The target is the translationally-controlled tumor protein homolog of the fish Labeo rohita. Its site is a helical surface where lysines lie among nonpolar side chains, and the binder is an 83-residue helical minibinder.

Target sequence: MIIYKDIITGDEMFSDIYKIKESENGMMIEVEGKMISRAEGEIDDALIGGNASAEVQDEGCESTTVSGVDIVLNHKLQETSYDKKSYTAYIKDYMKAVKAKLQEVAPDRVDPFMANAPAEVKKILGNIKNFQFFTGESMNPDGMIGLLDFREDGVTPYMLFFKDGLEIEKC

Starting binder: QREFFKIVFEGFDNYDLDVLEFFALNASEEGAKAHRDAIIEVIEEAKREGRPEDKEIIVRLEDLLRRLRAEIRRLERERRRDQ

Predicted structure:
């Protein structure tokens, strides 16, 4: 299993259990999810590798159902809000932090990142009202913000993340 | 840079400019030169269109271009000093 983690906070944002594709210029990762309902505290079998004989502790008490995007529920992403003004302020700080991290761990990515990110940010700002916004589990304001939107069918969710803001961990 | 130029003709506001300014002034020498060239093209196209709503944006773009040219000269001096 591959885990995609925020390079700034270390939060797990998603894994390779979803349909993932990169944008044409390689700047964005698009993660397709699905709308689900489950008992609060239930874990998606795909996250645990599908071992049916594994011991499952029955925490049995009355539970509520939670509904939402599987990506959000599986990785405990936390919803927040932005408008054009607040997102512009946030993204300048975030991009500075990503640049600094790339300078340390992937210096050859710095120039492409700084050259191509403005176009992606303009696209986000132009569509700002259509996104829902998510932090990682830690709710760290310095970390990446995942963007949620829906396909033309109105029911299939997908999330967008900056590729250069992610690092992979093989489990 | 060329991709950002193509997007600009569909609308460009003060938030777009704030973002462009940040990236242009924090780019490498090569990146800053690419932004300079793209900004020149945007200013020329906006002036050719002559839309009244673009007047303020053009003034801000011209200010950015002046600051970016100064930054490019600074980066060139740093490169030469390091050689």

All structures and binding effects here are predictions, and experiments might show otherwise. Each variant is made from, and compared with, the reference, meaning the best design so far.

## Variant 1: E10→R, D16→Q and F22→W

Together, E10→R, D16→Q and F22→W are expected to enhance affinity. R10 grazes target K122, whereas E10 has no steady partner. Q16 trades the aspartate's salt bridge with target K122 for a hydrogen bond to that residue's backbone, and also reaches L125. W22 keeps target M95 and K96 and exchanges K92 for K99 and M114, plausibly because the larger ring spans more nonpolar surface. No single swap can be credited, and all three enter the reference.

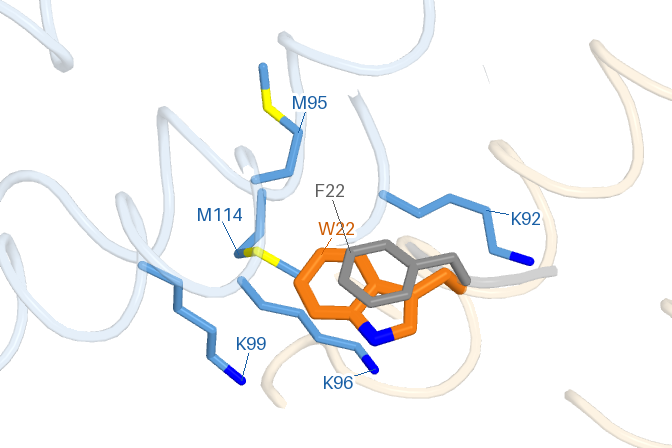
F22→W is shown with the old side chain in gray, the new one in orange, and target K92, M95, K96, K99 and M114 in blue. Only one of the repeated predictions is pictured each time, with dashes for its possible hydrogen bonds; the text goes by what most predictions agree on, which may be fewer bonds.

## Variant 2: F4→A

F4→A gives what is probably a poorer predicted binder. In the reference, F4 rests against target E24, while alanine meets N25. Binder E3 comes close to target E24, and binder N26 and H35 lose hydrogen bonds to the target. Charge repulsion and these losses may both contribute, and F4 stays.

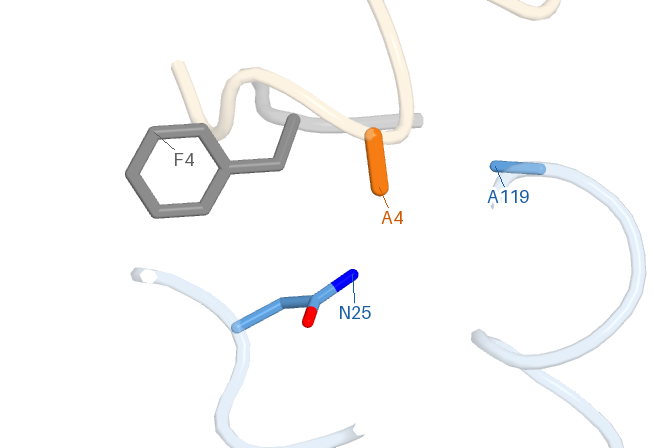
F4→A is shown near target N25 and A119, with the old binder laid onto the new pose.

## Variant 3: Y15→K

The swap Y15→K is predicted to impair binding. Tyrosine lies against target K84, K85 and T88, whereas the lysine variant cannot be placed reliably. A ring can cover the hydrocarbon stems of the target's lysines, which would presumably repel another positive charge. Y15 is retained.

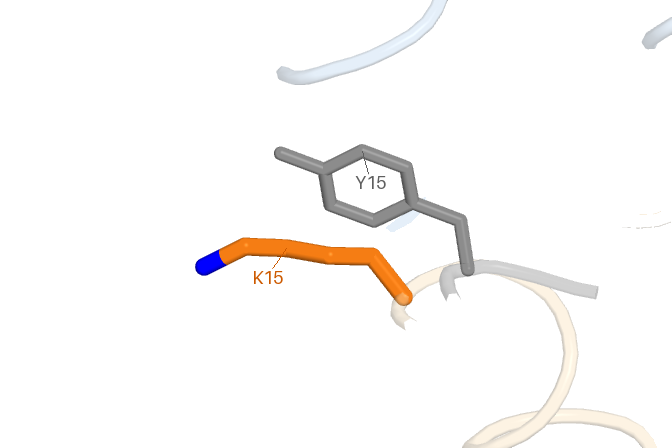
Y15→K is shown with the old binder laid onto the new pose and no target residue close enough to draw.

## Variant 4: F4→Q

With F4→Q, predicted binding is about the same. Glutamine replaces the ring's contact at target E24 with a hydrogen bond to N116. Binder Q1 and F9 gain contacts while I7 leaves target A119, so gains and losses may cancel. The reference is unchanged.

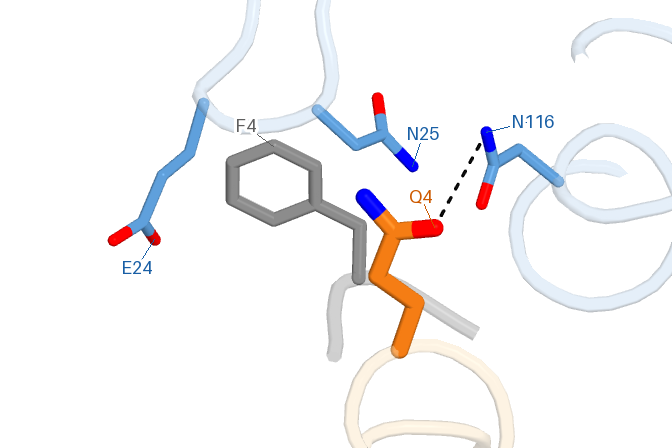
F4→Q is shown with target E24, N25 and N116.

## Variant 5: F23→M

F23→M is expected to hurt binding greatly. Phenylalanine sits in a nonpolar patch formed by target M95, M114, A117 and P118, and with methionine no dependable binding arrangement emerges. Since methionine is also hydrophobic, the patch seems to need the ring's breadth and rigidity. F23 remains.

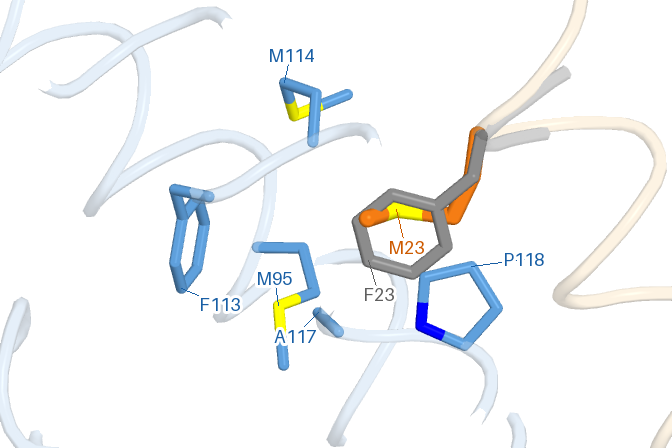
F23→M is shown among target M95, F113, M114, A117 and P118.

## Variant 6: G31→L

The G31→L variant is expected to be a far stronger binder. Glycine, in the binder's third helix, makes no steady contact, while leucine reaches target D111, M114 and A115. Binder V19 also gains target I91. The likely benefit is more buried nonpolar surface beside the patch that binder F23 occupies. This variant becomes the reference.

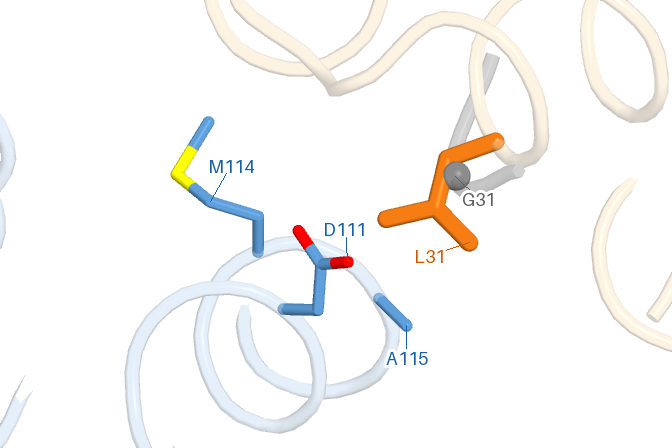
G31→L is shown with target D111, M114 and A115.

## Variant 7: W22→G

W22→G is expected to reduce affinity sharply. Tryptophan covers target M95, K96, K99 and M114, and without it the binder's placement is uncertain. Glycine removes the whole side chain, and its flexibility may also loosen the binder's second helix. The swap is dropped.

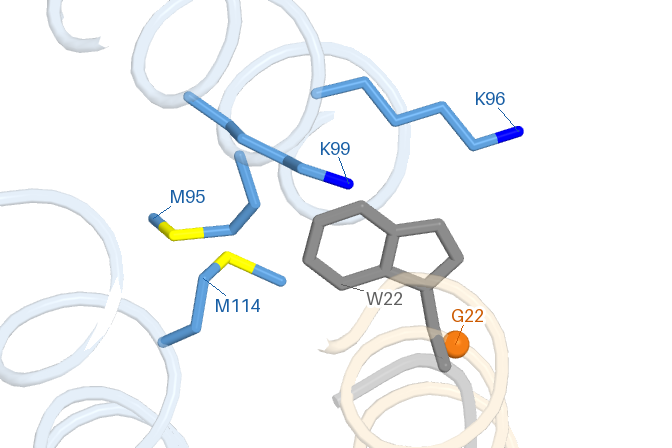
W22→G is shown with target M95, K96, K99 and M114.

## Variant 8: Q16→Y

Q16→Y leaves expected affinity essentially unchanged. Tyrosine still touches target K122 but lacks glutamine's hydrogen bond to that backbone and its contact with target L125. Contacts along the binder's first helix also shift, so the bond is either dispensable or compensated. The reference keeps Q16.

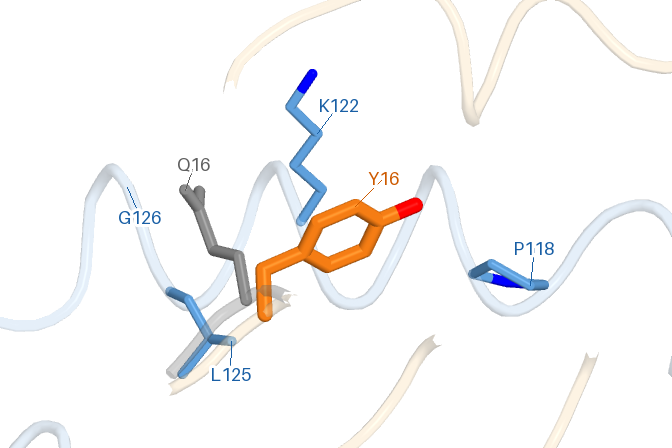
Q16→Y is shown with target P118, K122, L125 and G126.

## Variant 9: F4→Q alongside L31

Made in the reference that carries L31, F4→Q yields a far better predicted binder. Here F4 lies on target A119, and glutamine again hydrogen-bonds to N116, an amide that suits its own. Binder G11 adds a backbone hydrogen bond to target K122. The same swap is neutral in variant 4, so its value appears to depend on L31, perhaps through how the first helix is seated. Q4 is carried forward.

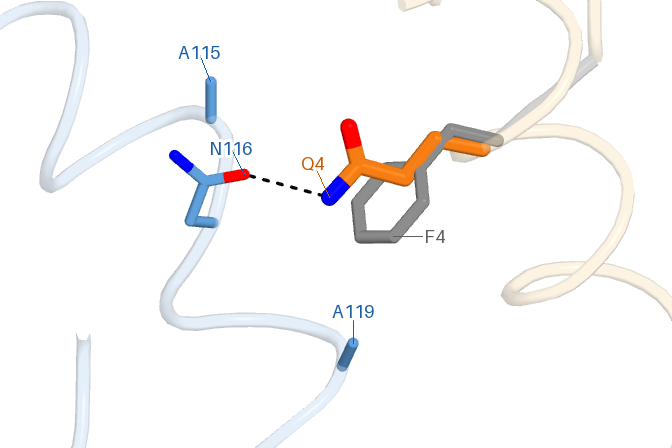
F4→Q is shown with target A115, N116 and A119.

## Variant 10: W22→V

The swap W22→V is predicted to impair binding severely. Valine touches target K92 and K96 but loses M95, K99 and M114, and binder D18 loses its salt bridge to target K92. Taken with the glycine result, this suggests that the position needs a side chain large enough to reach the target's methionines. W22 stays.

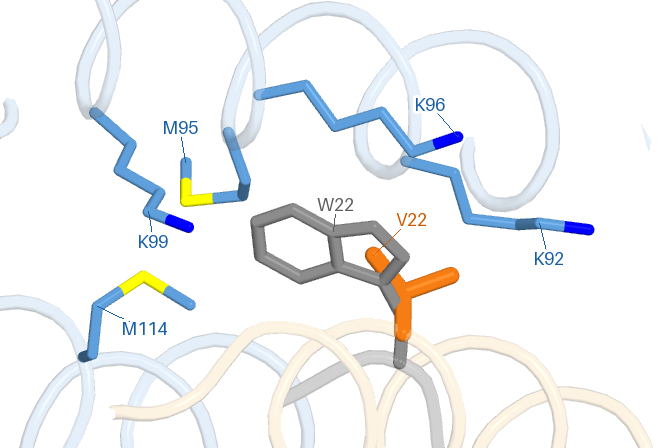
W22→V is shown with target K92, M95, K96, K99 and M114.

## Variant 11: D13→E

D13→E is expected neither to help nor to hurt appreciably. From the loop between the binder's first two helices, either acid forms a salt bridge with target K84, which seems to tolerate the extra length. Elsewhere, binder Y15 gains a hydrogen bond to the backbone of target L125, while binder Q4 and G11 lose their hydrogen bonds. D13 is kept.

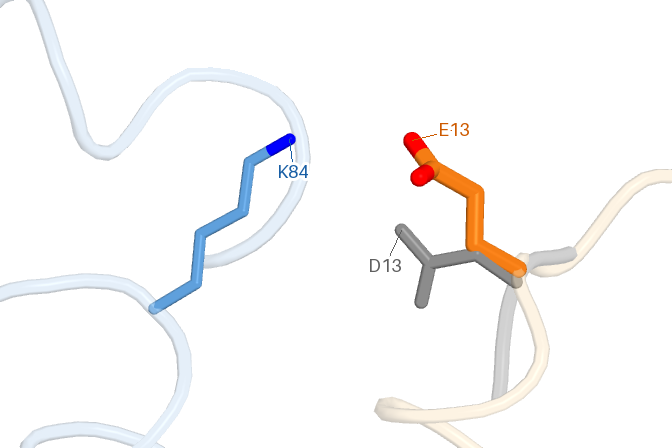
D13→E is shown beside target K84.

## Variant 12: Q4→V

With Q4→V, the design is expected to be a weaker binder. Glutamine's hydrogen bond to target N116 disappears, and valine finds no lasting partner. A short nonpolar side chain probably has neither the reach nor the chemistry for that amide. The reference retains Q4.

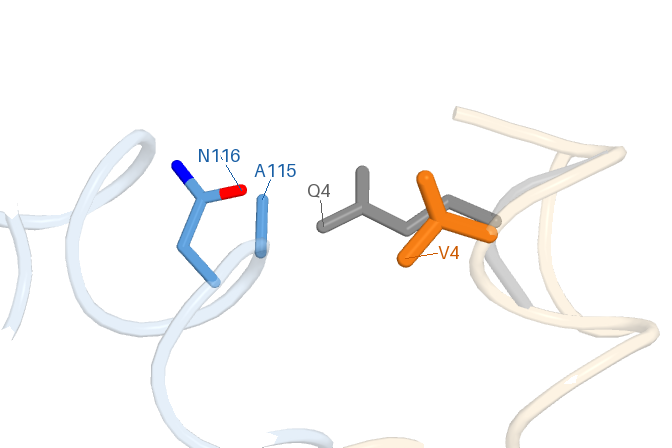
Q4→V is shown with target A115 and N116.

## Variant 13: F12→V

F12→V is predicted to improve binding. In the binder's loop, phenylalanine only brushes target K122, whereas valine settles against it, and binder V8 gains target P118. The smaller residue may let the loop fit more closely, although binder G11 and D18 lose polar contacts, so the explanation is partial. V12 joins the reference.

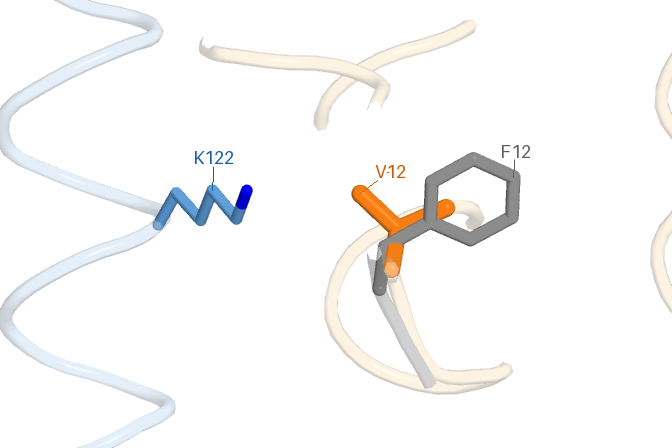
F12→V is shown beside target K122.

## Variant 14: I7→Y

The I7→Y variant is a comparable predicted binder. Both residues hydrogen-bond to target K122 through the backbone of the binder's first helix, which may explain why the side chain matters little. I7 remains.

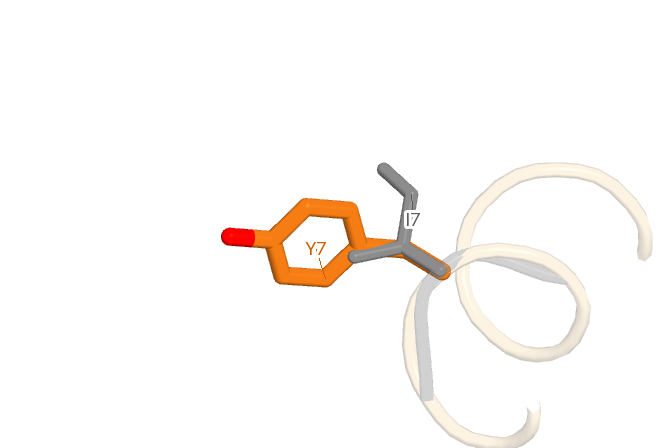
I7→Y is shown with no target residue close enough to draw.

## Variant 15: S28→H

S28→H makes little difference to predicted binding. In the loop before the binder's third helix, histidine contacts target D111 more fully than serine does, but binder L31 loses that same partner. One contact apparently replaces another, and the swap is not kept.

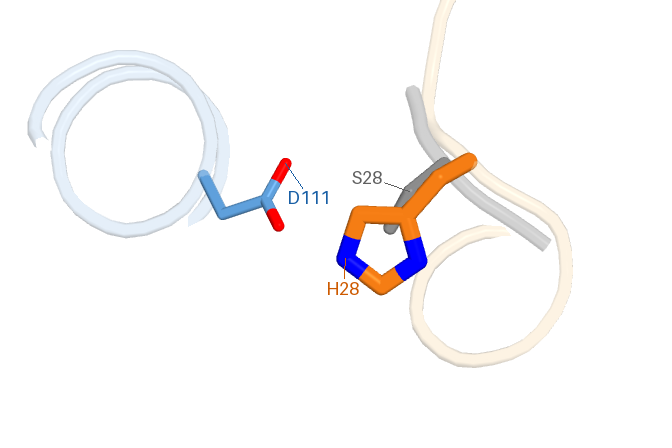
S28→H is shown beside target D111.

## Variant 16: L20→F

L20→F is expected to reduce affinity slightly. From the binder's second helix, leucine touches target P118, and phenylalanine extends to V121 and K122 as well. However, binder V12 and Q16 lose their hold on target K122, suggesting that the ring crowds its neighbors. L20 stays.

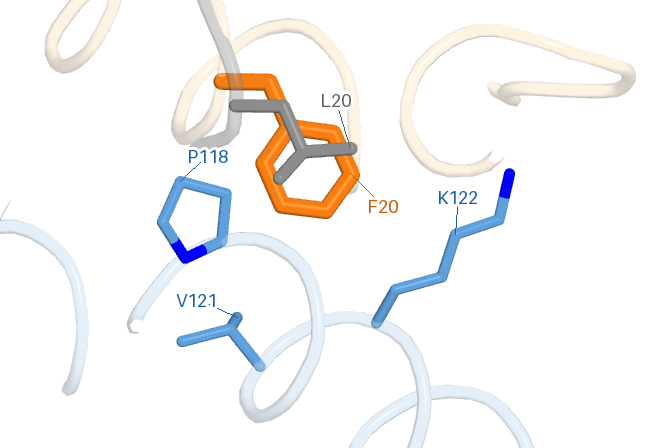
L20→F is shown with target P118, V121 and K122.

## The resulting design and the target's preferences

The best design overall is variant 13, a far better predicted binder than the start, with a confidently modelled interface. It carries F4→Q, E10→R, F12→V, D16→Q, F22→W and G31→L.

Final binder: QREQFKIVFRGVDNYQLDVLEWFALNASEELAKAHRDAIIEVIEEAKREGRPEDKEIIVRLEDLLRRLRAEIRRLERERRRDQ

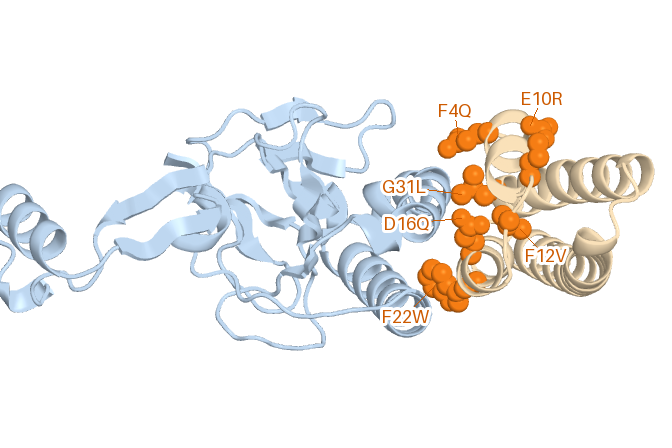
The final complex shows the target in pale blue and the binder in pale orange, with side chains that differ from the start as orange spheres.

The predictions favor a binder built around large aromatic residues at positions 22 and 23, covering target M95 and M114, with leucine at binder position 31 extending the cover to target A115. Near target K84, they favor tyrosine at binder position 15 and accept either acid at 13. With L31 present, they prefer glutamine at binder position 4, facing target N116. Around target K122, they favor a compact valine at binder position 12, amid hydrogen bonds that largely involve backbone atoms.

Binder positions 7, 16 and 28 tolerate the single swaps tried. The changes to avoid, according to the predictions, are shrinking W22, replacing the F23 ring with a flexible chain, placing a positive charge at 15, using a short nonpolar residue at 4 and, more mildly, adding bulk at 20.